Side-chain edits to a minibinder against a cupin domain-containing protein

The target is a cupin domain-containing protein from Myxococcota.

Target sequence: MLVKKGQGFPRDALFGGEGTVTVWDLLGRAAAPPFTAILGCELEARGSVGRHVQEEFAEIVIGLEGEGVATVDGAERALGPGDVVHLPLGAVLSIDNRGDTPLRYLIIKASAG

Starting binder sequence: MEEEVERMRRIFEKILELRREGKISSKQAYEIARYYLKKVDKDSFEEIFQIADEIFKGEKDDFYLNFLLAVYRAFEQ

Folding the sequences together gives this model.
Amino acid sequence: MLVKKGQGFPRDALFGGEGTVTVWDLLGRAAAPPFTAILGCELEARGSVGRHVQEEFAEIVIGLEGEGVATVDGAERALGPGDVVHLPLGAVLSIDNRGDTPLRYLIIKASAG
Amino acid sequence: MEEEVERMRRIFEKILELRREGKISSKQAYEIARYYLKKVDKDSFEEIFQIADEIFKGEKDDFYLNFLLAVYRAFEQ
Repeated sequence: MLVKKGQGFPRDALFGGEGTVTVWDLLGRAAAPPFTAILGCELEARGSVGRHVQEEFAEIVIGLEGEGVATVDGAERALGPGDVVHLPLGAVLSIDNRGDTPLRYLIIKASAG
Repeated sequence: MEEEVERMRRIFEKILELRREGKISSKQAYEIARYYLKKVDKDSFEEIFQIADEIFKGEKDDFYLNFLLAVYRAFEQ
């Protein structure tokens, strides 16, 4: 499954999490309002992305491969293949990969118009 | 180049200051950064990206990753 474009940029301990998440900028510089980014993401086994708030853009997170948990404002949501998680402005997100394989997901960011 | 990187460090620090004070928006922060990044030698990407990471990694909102993405895009075709 190809969710990569270009080199991408790995982030260690993103937002105070564990391990490495690698982010690929699939949308790039192309203008696509209201969408501001489409990101491919790979969070290593047993890794996490720490708590952070969606201050600027709303997001949709789509699980592609692996089994993870997205915590949205303290409520755990499954993030596996086909799962869709919506983050409105102001929502606090963290992501945990509690499994032994990489967690792969997409992030779609949009202006709240 | 160290001179160029040092200049960008000061610019990013000022952007952070102004945004935290509410004097500029996130959108304005990206626009200011993009303006100065146009002048930067493309071979300085890794150093400049690292500086942005160090300066903005304390932000607990989506601005941190969004700003890093803006810097990344400034060096891509």

All structures and binding effects described here, however plausible, are computed predictions and have not been measured.

Round 1 changes leucine 65 to isoleucine in the binder's fourth helix. Swapped into the starting design, the edit does not appreciably alter predicted binding. Leu65 rests against target Phe9, whereas Ile65 rests against target Arg11, so one packing contact seems to replace another of similar value. The starting design remains the parent, meaning the best design so far and the one on which each new edit is made.

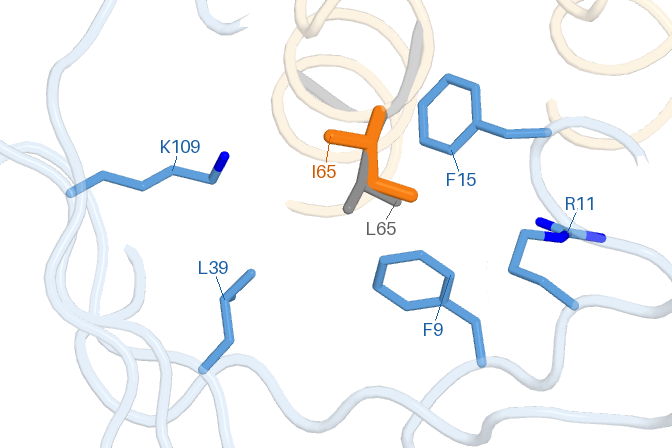
Leucine 65 to isoleucine near target Phe9 and Arg11, with the old side chain gray, the new one orange and target residues blue. In every panel, a dashed line is a polar contact in that particular model; a bond that most other predictions lack is treated as absent in the text.

Round 2 changes arginine 73 to glutamate, further along the same helix. Versus the parent, this variant is predicted to bind far worse. Arg73 forms a salt bridge with target Asp25 and hydrogen bonds to the target backbone at Gly28 and Thr36. The variant cannot be placed reliably on the target, but glutamate would presumably repel Asp25 and could not donate hydrogen bonds to backbone carbonyls. Arg73 is retained.

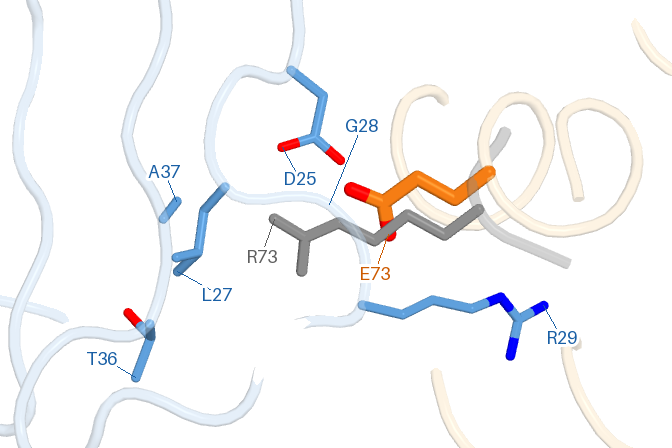
Arginine 73 to glutamate, with target Asp25, Gly28, Arg29 and Thr36.

Round 3 changes aspartate 53 to glycine in the third helix. The predicted affinity conferred by this edit exceeds that of the parent. Asp53 forms a salt bridge with target Arg11, a residue that Gly53 only grazes. Elsewhere, binder Tyr64 gains a hydrogen bond to Arg11 and binder Tyr72 settles against target Gly8, while binder Leu69 loses contact with target Phe9. Removing the aspartate may free Arg11 for a more favorable partner, which suggests that a salt bridge is not always the best use of a charged target residue. Gly53 is carried forward.

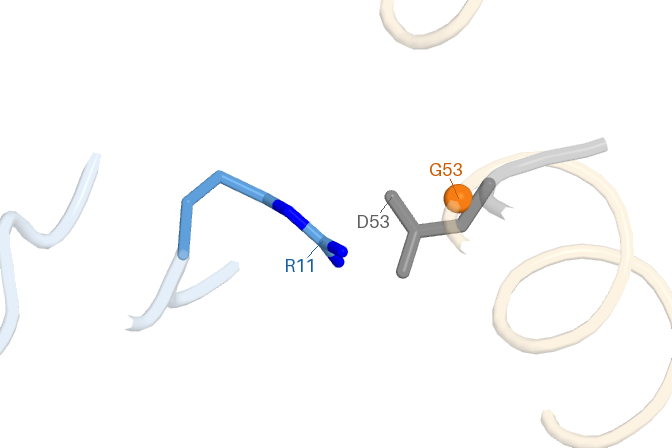
Aspartate 53 to glycine, with target Arg11.

Round 4 changes tyrosine 64 to glutamine, early in the fourth helix. Compared with the parent, the edit produces tighter modelled binding. Tyr64 hydrogen bonds to target Arg11 and lies against target Leu14 and Phe15. Gln64 gives up Leu14 but keeps the other contacts, and the backbone of binder Gly53 now also hydrogen bonds to Arg11. The slimmer, flexible amide may let that arginine sit closer to the binder backbone. Gln64 joins Gly53 in the parent.

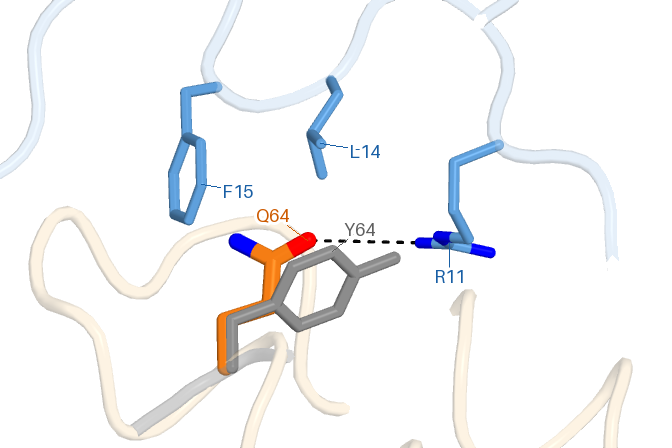
Tyrosine 64 to glutamine, with target Arg11, Leu14 and Phe15.

Round 5 changes arginine 73 to proline. According to the structural model, the edit greatly decreases binding. Pro73 touches target Arg29, but the salt bridge to target Asp25 and the hydrogen bonds to target Gly28 and Thr36 disappear. Binder Tyr72 also loses target Gly8, and binder Leu65 loses target Phe9, although binder Leu69 regains it. Like glutamate, proline lacks the charge and donor groups of arginine, and it may also distort the helix. The edit is discarded.

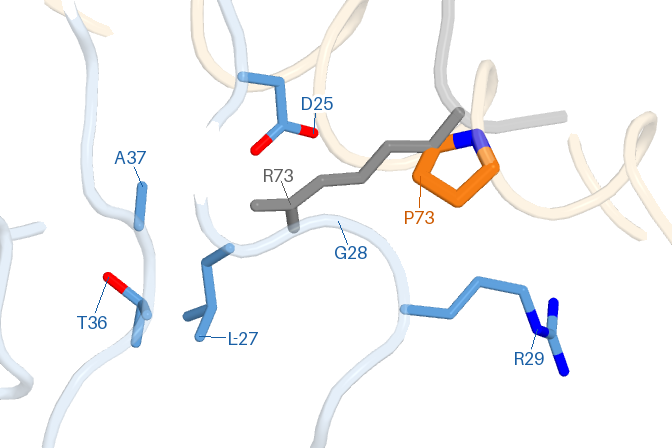
Arginine 73 to proline, with target Asp25, Gly28, Arg29 and Thr36.

Round 6 changes aspartate 62 to tryptophan at the start of the fourth helix. Introduced into the parent, the edit severely impairs predicted binding. Asp62 pairs backbone to backbone with target Val53, fits against target Gln54 through Glu56, and hydrogen bonds to the target backbone at Glu55, Glu56 and Phe57. No dependable bound arrangement emerges with tryptophan. A small carboxylate is well suited to accepting hydrogen bonds from successive backbone amides, a role that a bulky indole cannot fill. Asp62 stays.

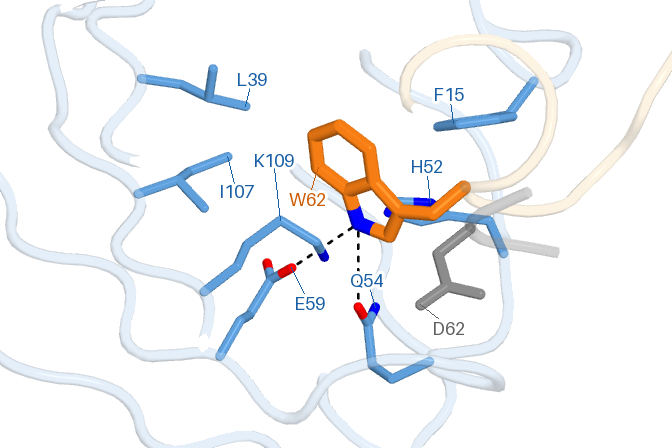
Aspartate 62 to tryptophan, with target His52, Gln54, Glu59 and Lys109.

Round 7 changes glutamine 64 to arginine and, at the binder's C terminus, glutamine 77 to serine. Versus the parent, the pair is predicted to bind far worse. Arg64 contacts target Leu14 and Phe15, but replaces the hydrogen bond to target Arg11 with a close approach of positive charges. Binder Gly53, Asp61 and Asn66 lose their respective links to target Arg11, Val53 and Lys109. Gln77 only brushes target Arg29, and Ser77 makes no lasting contact. Repulsion at position 64 is thus the likelier cause, although the edits are not tested separately. Neither is kept.

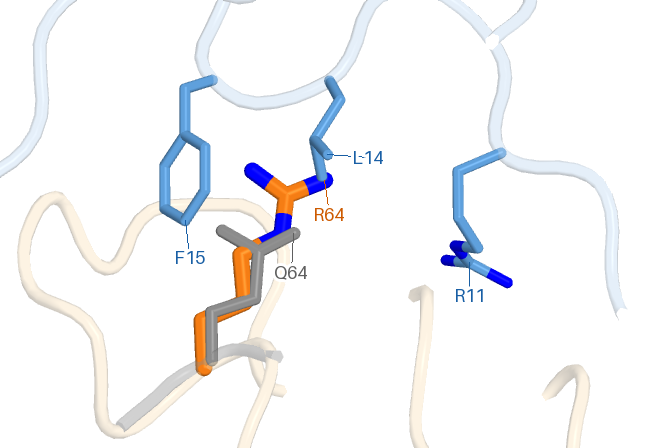
Glutamine 64 to arginine, with target Arg11, Leu14 and Phe15.

Round 8 changes phenylalanine 49 to tyrosine in the third helix, together with aspartate 62 to asparagine. The computed affinity of this variant trails that of the parent by a wide margin. Tyr49 preserves the contact with target Phe9. Asn62 gains hydrogen bonds to target Gln54 and Glu59 and still reaches the target backbone at Val53 and Glu55, but no longer at Glu56 or Phe57. Binder Asn66 loses its hydrogen bond to Glu56, and binder Tyr72 loses target Gly8. A neutral amide seems a poor substitute for the carboxylate, though the tyrosine may share responsibility. Both edits are dropped.

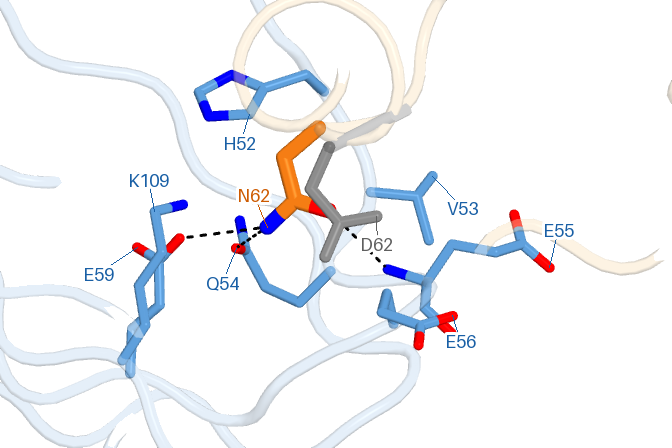
Aspartate 62 to asparagine, with target Val53, Gln54, Glu55, Glu56 and Glu59.

Round 9 changes glutamine 64 to phenylalanine. Compared with the parent, the edit produces much looser predicted binding. Phe64 lies against target Leu14 and Phe15, as the original tyrosine does, but cannot hydrogen bond to target Arg11. The hydrogen bonds from binder Gly53 to Arg11 and from binder Asn66 to target Lys109 also vanish. Added hydrophobic contact apparently does not repay these polar losses, and Gln64 is retained.

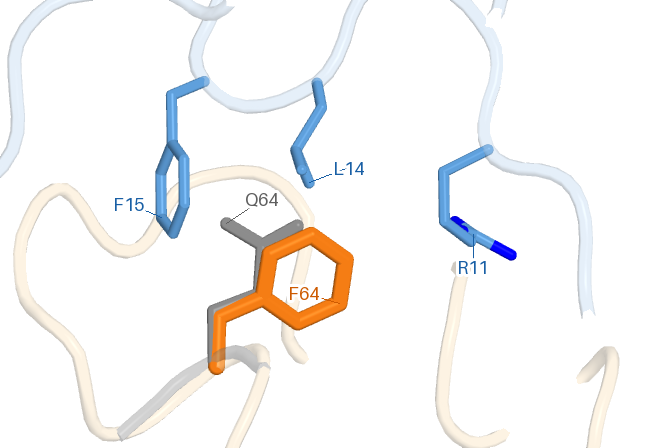
Glutamine 64 to phenylalanine, with target Arg11, Leu14 and Phe15.

Round 10 changes phenylalanine 49 to leucine and, in the loop before the fourth helix, aspartate 61 to leucine. According to the structural model, the pair sharply decreases binding. In the parent, Phe49 meets target Phe9, and Asp61 lies against target Val53 and Glu55. The variant has no reliable placement, so its contacts cannot explain the result. Losing an aromatic pairing or putting a hydrophobic side chain beside a glutamate could each contribute. The parent is unchanged.

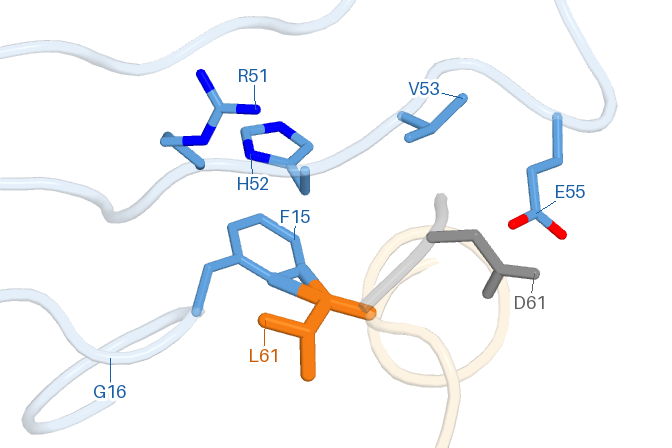
Aspartate 61 to leucine, with target His52, Val53 and Glu55.

Round 11 changes asparagine 66 to histidine and arginine 73 to methionine, both in the fourth helix. Swapped into the parent, the edits strongly impair predicted binding. Asn66 hydrogen bonds to target Glu56 and Lys109 and touches target Phe57, while Arg73 pairs with target Asp25. How the variant would sit is uncertain. Histidine may fit poorly in place of the small amide, and methionine offers length without charge, but their effects cannot be separated. Neither is adopted.

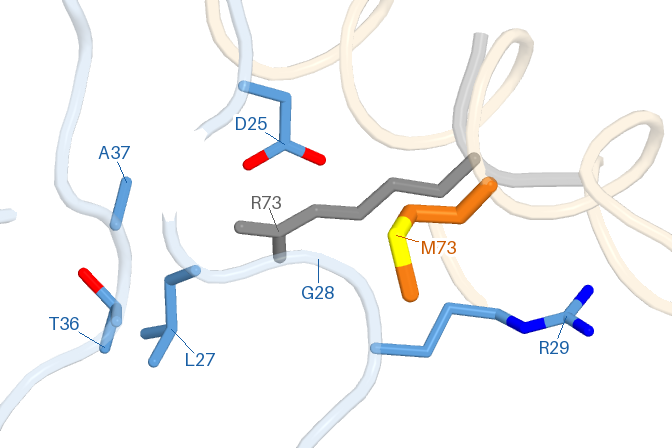
Arginine 73 to methionine, overlaid on the parent's pose, with target Asp25, Gly28 and Thr36.

Round 12 changes phenylalanine 49 to glutamine and aspartate 62 to leucine. Versus the parent, this combination is expected to bind far worse. No trustworthy complex is obtained. Glutamine removes the ring that meets target Phe9, and a leucine side chain cannot hydrogen bond to the target backbone from Glu55 to Phe57. The result agrees with the other replacements of Asp62, although either edit could be responsible. Both are set aside.

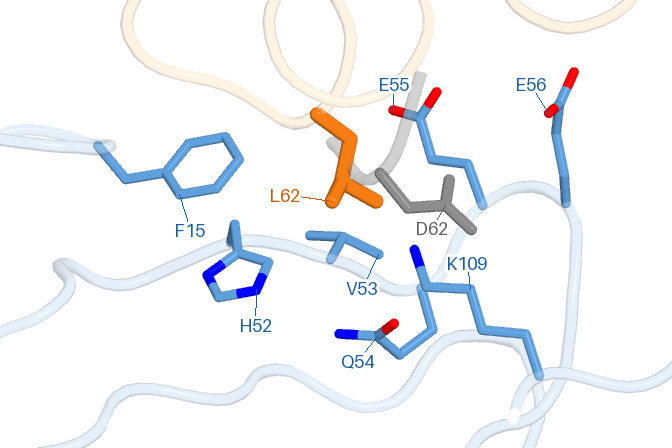
Aspartate 62 to leucine, with target Val53, Gln54, Glu55 and Glu56.

Round 13 changes glutamine 64 to proline. The modelled affinity conferred by this edit falls far short of the parent's. Pro64 still touches target Phe15, but neither it nor binder Gly53 hydrogen bonds to target Arg11, and binder Asp61 loses target Val53. Arginine and phenylalanine at position 64 forfeit the same bonds to Arg11, which points to a common cause. Gln64 stays.

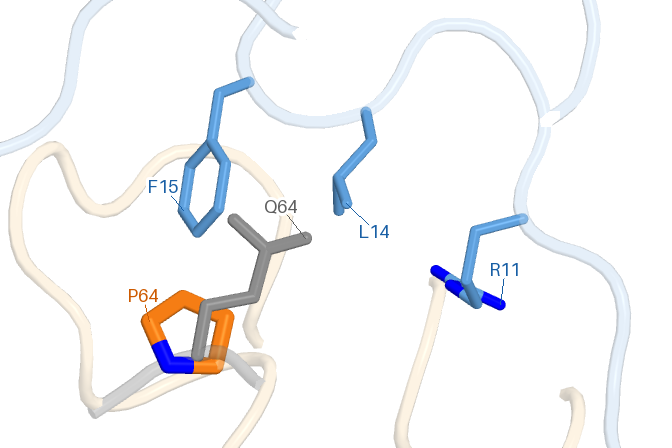
Glutamine 64 to proline, with target Arg11, Leu14 and Phe15.

Round 14 changes asparagine 66 to tyrosine. Compared with the parent, the edit produces much looser computed binding. The amide of Asn66 can donate a hydrogen bond to target Glu56 while accepting another from target Lys109. The variant's position on the target is unresolved, but tyrosine is probably too large to bridge these residues beside target Phe57. The edit is not kept.

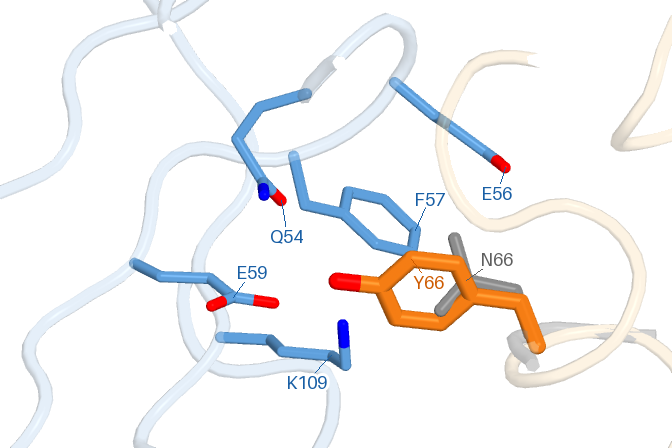
Asparagine 66 to tyrosine, overlaid on the parent's pose, with target Glu56, Phe57 and Lys109.

Round 15 changes tyrosine 30 to alanine in the second helix, together with asparagine 66 to aspartate. According to the structural model, the pair decreases binding. Tyr30 rests on target Glu56 and hydrogen bonds to it, whereas Ala30 makes no consistent contact. Asp66 stays against target Phe57 and forms a salt bridge with target Lys109, but lacks the hydrogen bond to Glu56. Each edit therefore takes a partner from Glu56, which may outweigh the new salt bridge. The parent stands.

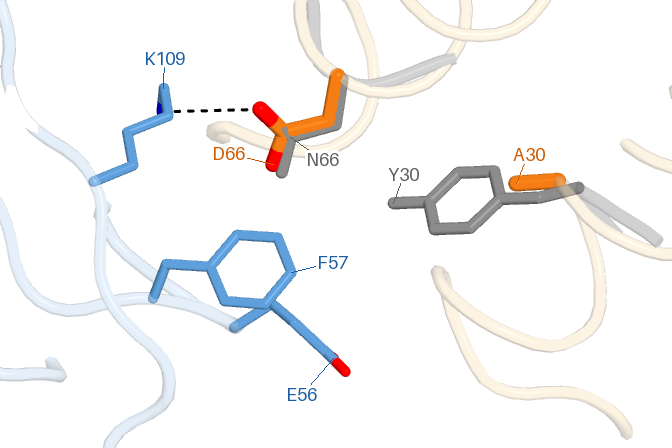
Asparagine 66 to aspartate and tyrosine 30 to alanine, with target Glu56, Phe57 and Lys109.

Round 16 changes tyrosine 30 to lysine and aspartate 61 to serine. Swapped into the parent, the edits boost predicted binding. Lys30 replaces the tyrosine's contacts with a salt bridge to target Glu56. Ser61 still lies against target Val53 and Glu55, and it hydrogen bonds to Glu55 where aspartate presents a like charge. Binder Ser26 also gains contact with Glu56, and binder Asp62 gains a hydrogen bond to target Gln54. Both edits plausibly suit this acidic loop, though neither can be credited alone. Both are carried forward.

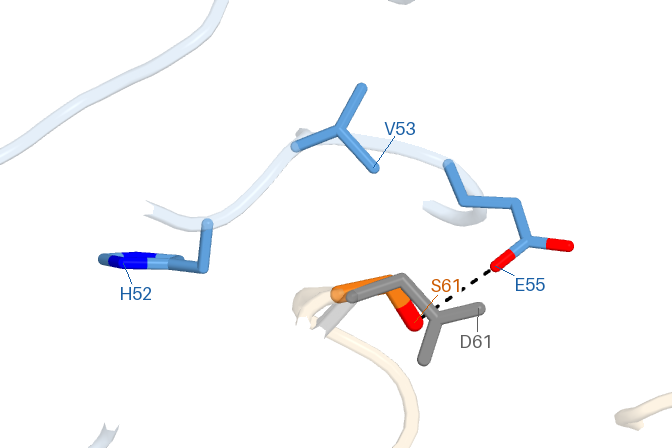
Aspartate 61 to serine, with target His52, Val53 and Glu55.

The best design overall comes from round 16 and carries Lys30, Gly53, Ser61 and Gln64. It is predicted to bind far better than the starting design, and its interface is modelled with confidence.

Final binder sequence: MEEEVERMRRIFEKILELRREGKISSKQAKEIARYYLKKVDKDSFEEIFQIAGEIFKGEKSDFQLNFLLAVYRAFEQ

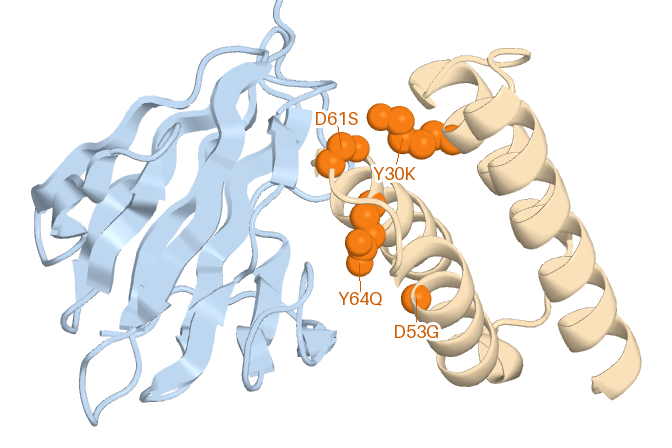
The whole final complex, with the target pale blue, the binder pale orange and the side chains that differ from the start as orange spheres.

The predictions favor an interface carried mainly by the binder's fourth helix. They call for aspartate at 62 against the target backbone from Glu55 to Phe57, asparagine at 66 between target Glu56 and Lys109, and arginine at 73 against target Asp25 and the nearby backbone. Target Arg11 is best served by glutamine at binder position 64 together with glycine at 53. Binder Phe49, Leu65 and Tyr72 supply packing around target Phe9, and isoleucine is tolerated at 65.

Around target Glu55 and Glu56, the predictions favor positive or neutral polar partners, as in the combination of binder Lys30 and Ser61, with binder Arg19 also forming a salt bridge to Glu55. Asp62 is the exception, probably because its hydrogen bonds outweigh the nearby negative charge. The predictions disfavor replacing Asp62 or Arg73, placing a bulky ring at 66, and giving position 64 a side chain that cannot hydrogen bond to target Arg11.